Scientist: The target is a P44/Msp2 family outer membrane protein from Cerasicoccus: MTNSKKILAIGAVALLASATQAVAEGGEWYISAKGGANFPDQGLDTGWQIDGGIGYRFFLDESVNKGTDNEFALRLEFNPGFLQNKPSGATNNVNVGRFMGNVLLDVPVIDWAYLYGGLGIGGAYYNVESVDNDFVFAYQGMAGVGFVVAENVKLEVGYRYFTTLDPTLLGFAVTAPKYHAAEAGIRFEF

The starting minibinder is: NDEEEEEELKESIEKLKELAANIMKSDLEFMKMSVKEYLEKNPDDEEAELVEVQYEIFKAAMDIMIDMMSEPDFVEEAVEKIMERFRRRRR

This is the structural model for those sequences.
Amino acid sequence: MTNSKKILAIGAVALLASATQAVAEGGEWYISAKGGANFPDQGLDTGWQIDGGIGYRFFLDESVNKGTDNEFALRLEFNPGFLQNKPSGATNNVNVGRFMGNVLLDVPVIDWAYLYGGLGIGGAYYNVESVDNDFVFAYQGMAGVGFVVAENVKLEVGYRYFTTLDPTLLGFAVTAPKYHAAEAGIRFEF
Amino acid sequence: NDEEEEEELKESIEKLKELAANIMKSDLEFMKMSVKEYLEKNPDDEEAELVEVQYEIFKAAMDIMIDMMSEPDFVEEAVEKIMERFRRRRR
């Protein structure tokens, strides 16, 4: 516990220091859209998801792919999204609106491709149709491969893990689903 | 003409900025309430301290983005960068 708080506090300081330094070294805004399929536990059938993003890429190393539209970069992103699943054998939906903040790292591997990975935290709104609603703390991880497909345009394919703290429904704590997803999307930088 | 397109772009970016910032602020408020409720319901949970720290990291990250979008020249600089990239694409 104490060591975990130290690690997270160091991470927060590093994020703040990196953002300050990267503003001096340059960067770019972006918007994104992703779609995917998610595979939860807790008796939910496979469902679908859609996500948007608005964020900023902080260029981290001027010598890595400088001027190539495939830079080594840290991303800070606000990521609203929507997931829909059905409990097995049910007609009602479990809808989730997520409102996540992500930190990602883009690592070029060749001139036209990069690996990315990131972590996110935020809030999620559960809407279990005909049952109840709740807003809870949420967290996620994502990783994948990206491709430079045009100037200022990236295509990404990857994996996302998403879950929340247990929501309260009808006065009872309910075990939060753990969502595993395969997703693909596009990013426009400016 | 290009001046009309630029003014429309500026207005659109201003609206997007305000919408994004408002959603982020609302998210922060709901998350703060959710953390408080979690701590009240789970006082002995080992994850309680971690949730507090995670919220503070998220708040710091969102505050950075909001501050960057709030810079006096943000909209003008964003419009300028988009128009410059649009001209390059036309070539």

Colleague: All structures and outcomes here come from a structural model, so they are plausible predictions that no measurement has verified.

Scientist: Round one is M24Q/V51G. Binder Met24 rests on target Phe78, and binder Val51 on target Phe137. What happens?

Colleague: Predicted affinity falls sharply, and the binder has no reliable placement. Both substitutions remove greasy surface from beside an aromatic ring, and glycine may also loosen the second helix.

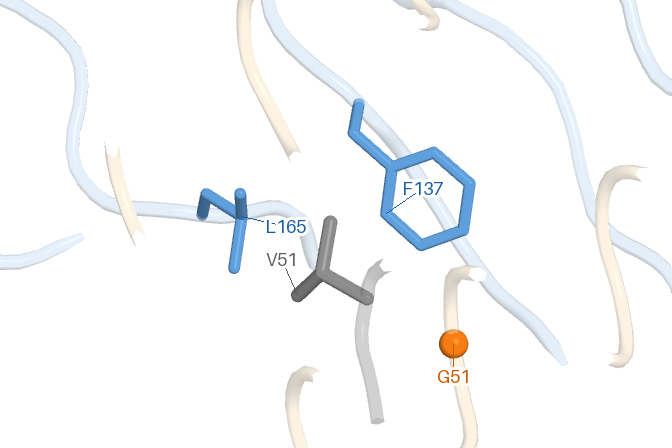
V51G near target Phe137 and Leu165, with the old side chain gray, the new one orange and target residues blue. Here and below, any dashes link polar atoms that lie close in one sampled model; only those that persist from model to model count as bonds in the text.

Scientist: What about D27S/M65W? Binder Asp27 lies against target Phe99, while binder Met65 meets target Trp29, Gly55 and Leu76.

Colleague: It scores far below the working design, with no dependable pose. Tryptophan may be too bulky for that site, though serine could share the blame.

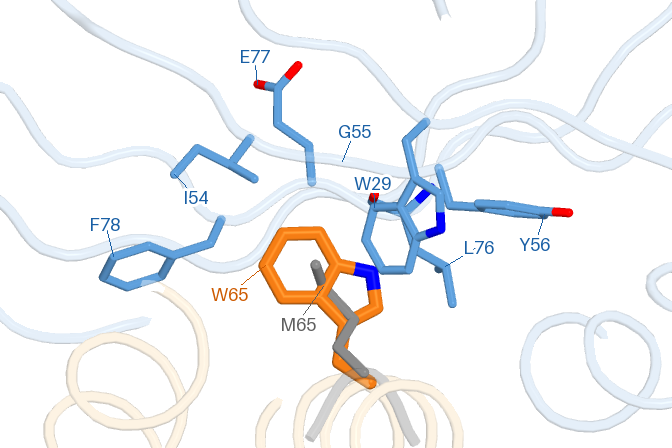
M65W with target Trp29, Gly55 and Leu76.

Scientist: D27M/I57A changes that aspartate beside target Phe99 along with binder Ile57, which touches target Ala12.

Colleague: The predicted effect is strongly negative, and the complex is uncertain. Alanine may be too short to reach the target helix, but its effect cannot be separated from methionine's.

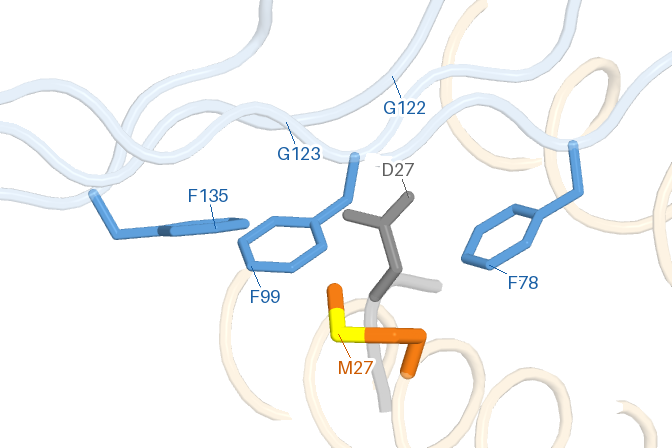
D27M with target Phe78, Phe99 and Gly123.

Scientist: And D27N/I64M? Besides the Asp27 contact with target Phe99, this involves binder Ile64, which sits on target Leu76.

Colleague: It is predicted to bind more weakly, without a clear pose. Asparagine keeps aspartate's shape and methionine stays hydrophobic, so the lost charge or the added flexibility might matter.

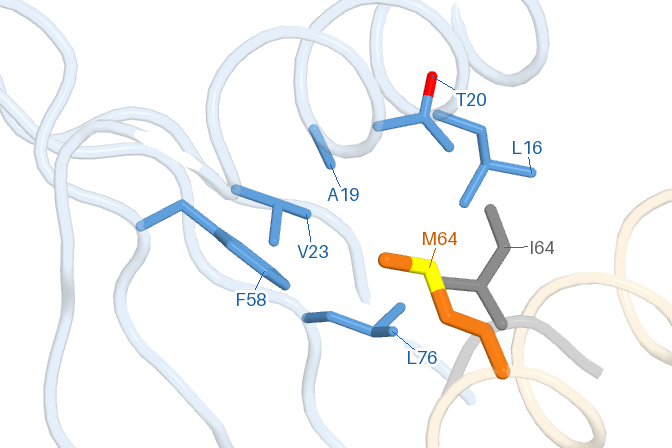
I64M with target Leu16, Thr20 and Leu76.

Scientist: In L16G/I23E, binder Leu16 has no consistent partner, and binder Ile23 lies against target Phe78 and Phe99.

Colleague: Predicted affinity drops steeply, and no trustworthy arrangement emerges. Burying glutamate between aromatic rings is probably costly, and glycine could destabilize the first helix.

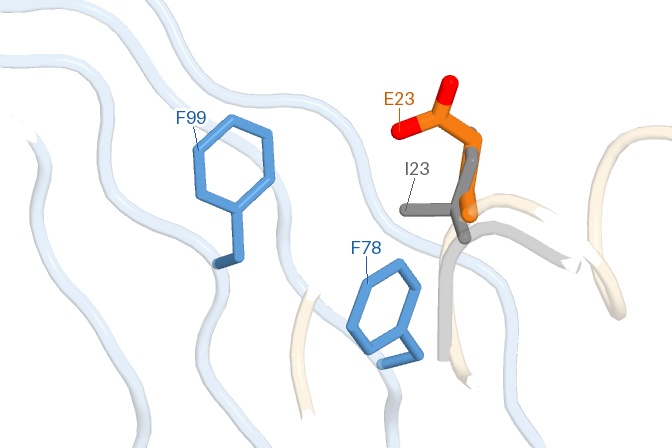
I23E, overlaid on the working design's pose, with target Phe78 and Phe99.

Scientist: How does D27R/K41R fare? Binder Asp27 adjoins target Phe99, and binder Lys41 hydrogen bonds to target Thr168.

Colleague: It scores below the working design, and its placement is unclear. Arginine is much larger than aspartate and oppositely charged, which may not suit position 27, but every Asp27 replacement so far has had a companion substitution.

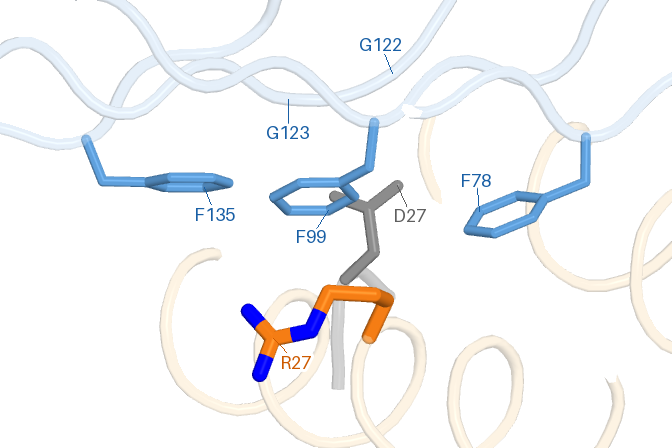
D27R with target Phe78, Phe99 and Gly123.

Scientist: Next is E46T/I82V. Binder Glu46 grazes target Met1, and binder Ile82 just brushes target Phe190.

Colleague: The pair is predicted to be very damaging, leaving no convincing pose. Such faint contacts don't explain that. Threonine and valine are both relatively poor helix formers, so the binder's fold may suffer.

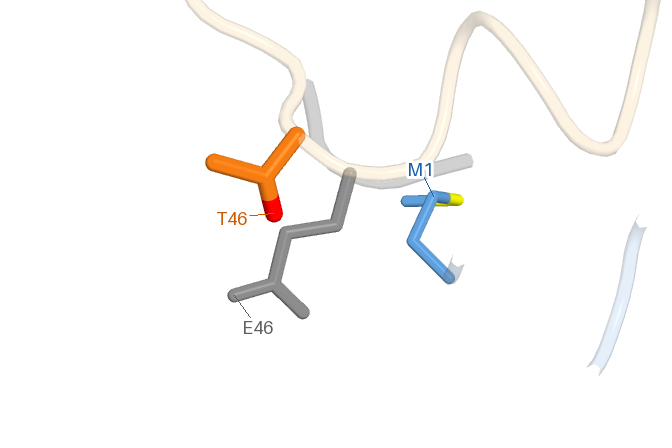
E46T, overlaid on the working design's pose, with target Met1.

Scientist: What does M31L do alone? Binder Met31 lies across target Gly122, Gly123, Phe135 and Phe137.

Colleague: Predicted affinity falls a long way, and the binder cannot be placed reliably. Glycines leave a shallow hollow on a strand surface, which slender methionine may fit better than branched leucine.

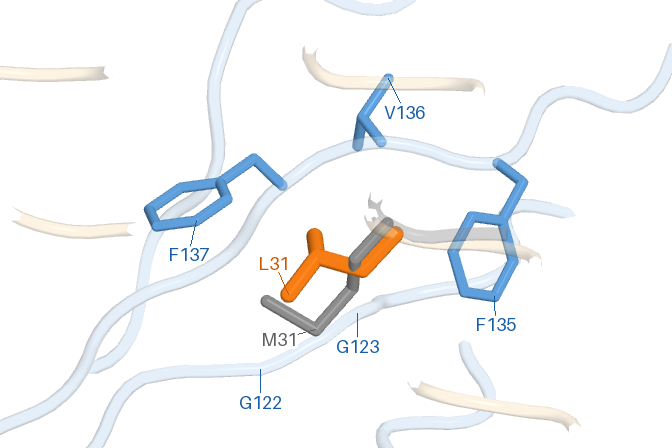
M31L, overlaid on the working design's pose, with target Gly122, Gly123, Phe135 and Phe137.

Scientist: L50V/I82D alters two light contacts, binder Leu50 with target Met1 and binder Ile82 with target Phe190.

Colleague: This is predicted to bind far more weakly, in no settled orientation. Like valine earlier, aspartate offers less nonpolar surface at 82, and it adds charge too. Valine at 50 might also weaken its helix.

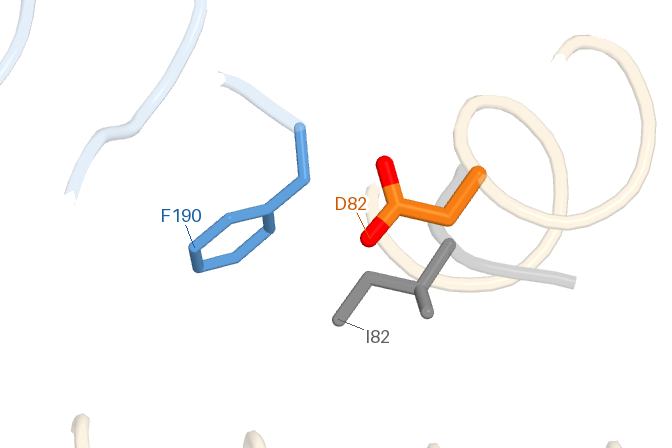
I82D with target Phe190.

Scientist: And M24L, at the binder methionine resting on target Phe78?

Colleague: The predicted effect is heavily negative, with the pose in doubt. Leucine is hydrophobic yet, like glutamine earlier, is part of a variant that loses ground. Methionine's combination of reach, flexibility and nonpolar sulfur may be what suits that ring.

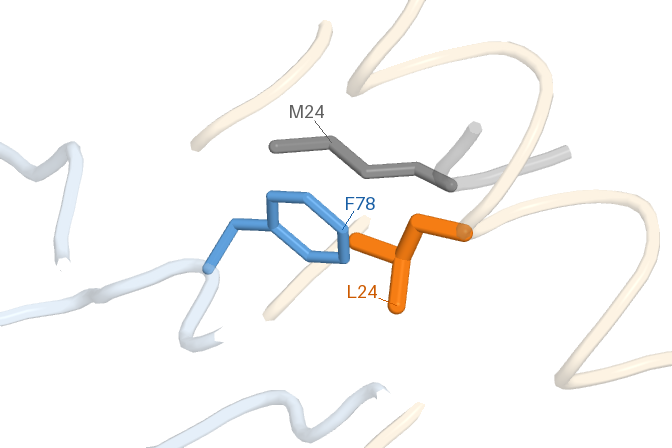
M24L with target Phe78.

Scientist: R85Q replaces binder Arg85, which only skims target Asn152.

Colleague: It scores far below the working design and lacks a credible pose. That slight contact doesn't account for it. One possibility is that positive charge helps near target Glu151 and Glu189.

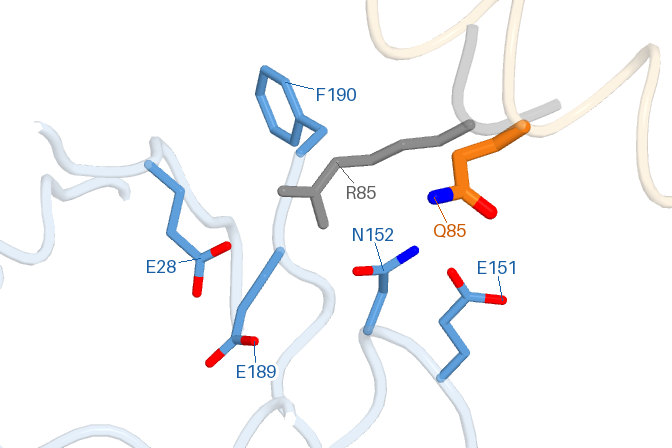
R85Q, overlaid on the working design's pose, with target Glu151, Asn152 and Glu189.

Scientist: What about E49L/Q54S? Binder Glu49 leans on target Met1, and binder Gln54 on target Phe137.

Colleague: Predicted affinity falls greatly, and the interface is unresolved. Leucine removes a negative charge near target Lys5 and serine shortens position 54, but this round cannot tell their effects apart.

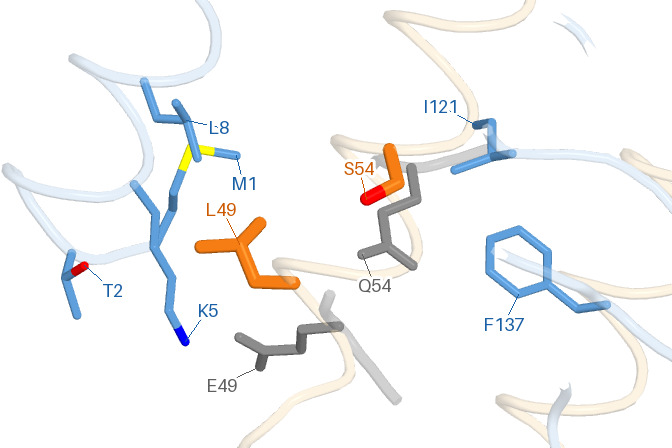
E49L/Q54S with target Met1, Lys5, Ile121 and Phe137.

Scientist: In V35S/I64Y, binder Val35 touches target Phe137, and binder Ile64 touches target Leu76.

Colleague: Together they are predicted to be severely damaging, with no firm placement. Serine gives up a nonpolar contact, while tyrosine may fit poorly where a compact isoleucine sat.

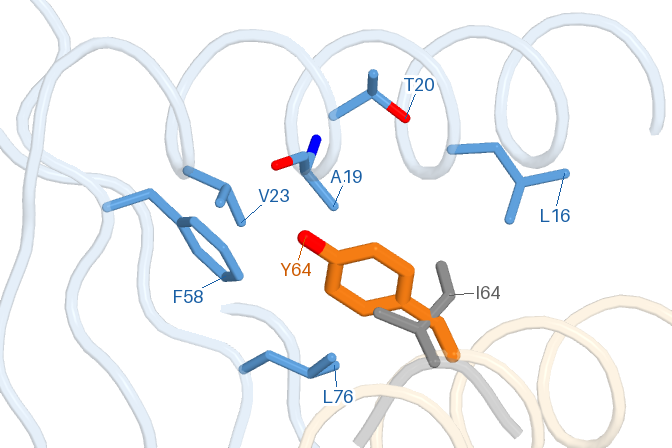
I64Y, overlaid on the working design's pose, with target Leu16, Thr20 and Leu76.

Scientist: Now F58I. Binder Phe58 covers target Gly101, Ile121 and Gly122.

Colleague: Predicted affinity rises, and this becomes the working design. Ile58 keeps target Gly101 and Ile121, leaves Gly122, and reaches Asn102 and Val103. Binder Phe30 gains target Gly123 and Val136, while binder Met31 trades target Gly123 for Ile121. Binder Glu37 is no longer close to the like charge of target Asp134, though binder Tyr38 loses target Leu165. The smaller side chain probably lets the helices settle differently against the strands.

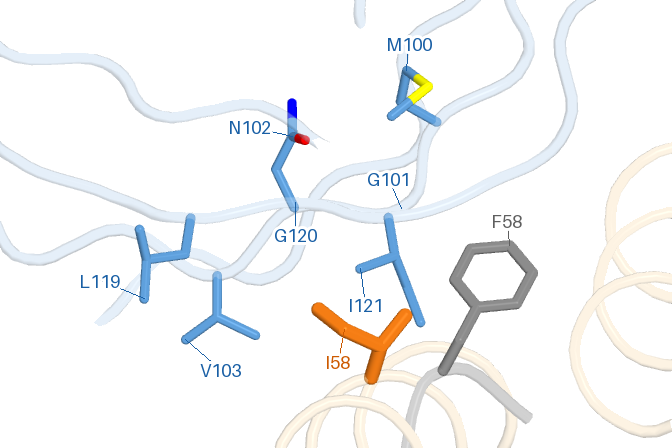
F58I with target Gly101, Asn102, Val103 and Ile121.

Scientist: On that background comes I23M/M65L. Binder Ile23 now touches only target Phe78, and binder Met65 meets target Trp29, Gly55, Leu76 and Glu77.

Colleague: It is predicted to bind much more tightly, so both substitutions join the working design. Met23 spans target Phe78 and Phe99, Leu65 keeps the same partners, and binder Ala78 gains target Phe190. Methionine's reach may bridge the rings, and leucine may fill its site with less flexibility to lose. Neither can take the credit alone.

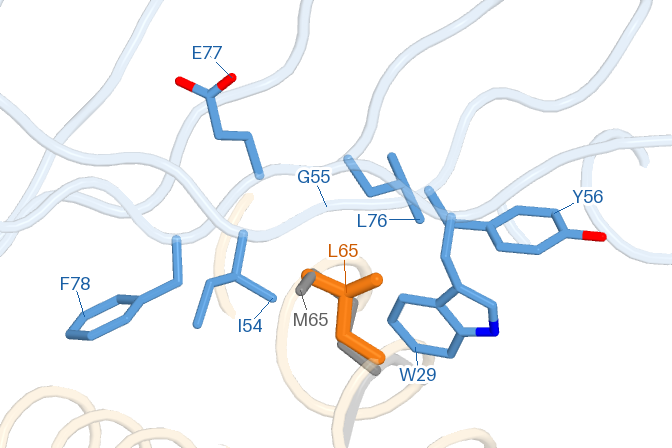
M65L with target Trp29, Gly55, Leu76 and Glu77.

Scientist: How does M31L behave in this setting, where binder Met31 contacts target Ile121, Gly122 and Phe137?

Colleague: It scores below the working design, so methionine stays. Leu31 keeps those partners, but binder Val35 loses target Phe137 and binder Tyr55 loses target Ile121. Leucine's branch may hinder its neighbors' packing, which fits the loss on both backgrounds.

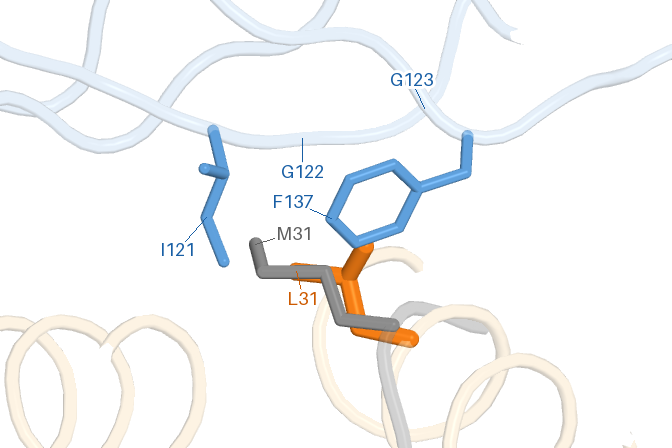
M31L with target Ile121, Gly122 and Phe137.

Scientist: And V51M/Q54S? Binder Val51 now has no lasting target contact, and binder Gln54 barely reaches target Ile121.

Colleague: The predicted effect is positive, and both enter the working design. Met51 reaches target Phe137 and Leu165, and Ser54 sits against target Ile121. Binder Tyr38 regains target Leu165 and binder Glu49 forms a salt bridge with target Lys5, although binder Tyr55 loses target Ile121. Methionine probably fills a gap that valine could not, perhaps with serine making room. Q54S also appeared in a pair that lost ground, so its effect may depend on its companion or background.

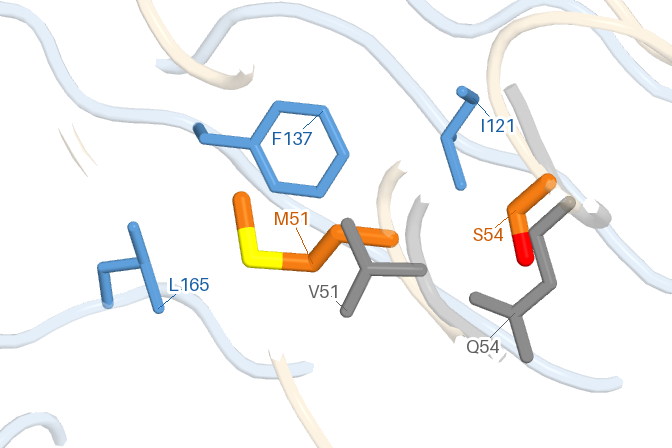
V51M/Q54S with target Ile121, Phe137 and Leu165.

Scientist: Which design is best overall?

Colleague: The one carrying I23M/V51M/Q54S/F58I/M65L, which scores far above the start and has a confidently modelled interface: NDEEEEEELKESIEKLKELAANMMKSDLEFMKMSVKEYLEKNPDDEEAELMEVSYEIIKAAMDILIDMMSEPDFVEEAVEKIMERFRRRRR

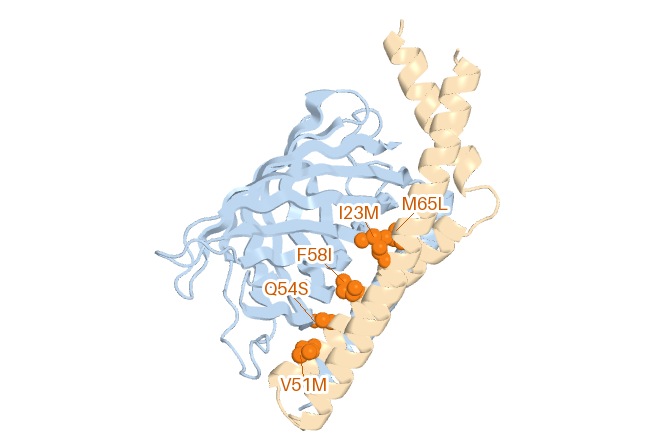
The whole final complex, with the target pale blue, the binder pale orange and side chains that differ from the start as orange spheres.

Scientist: So what does this target want from a binder?

Colleague: The predictions favor a broad hydrophobic face fitted closely to its strands. On the binder's first helix, that means methionines at 23 and 24 against target Phe78, with Met23 also reaching Phe99, and at 31 against target Ile121, Gly122 and Phe137. Binder Phe30 covers target Phe135, and binder Val35 adjoins target Phe137. Binder Asp27 hydrogen bonds to the backbone of target Gly123 and seems worth keeping.

On the second helix, they favor isoleucine over phenylalanine at 58, above target Gly101. With evidence only from pairs, they also favor methionine at 51, a small residue at 54, isoleucine at 57 and 64, and leucine at 65 beside target Trp29 and Leu76. Binder Met68, Met69 and Phe74 also gather around that tryptophan.

At the edges, the modelled interface pairs binder Glu49 with target Lys5 and binder Arg88 with target Glu151, and keeps binder Ile82 on target Phe190 and binder Arg85 on target Asn152.

The predictions argue most directly against leucine at 24 or 31 and glutamine at 85. Less directly, they discourage large aromatics at 64 or 65, acidic residues at 23 or 82, and glycine within the helices. Even a conservative swap or a lightly touching position can carry a large predicted cost.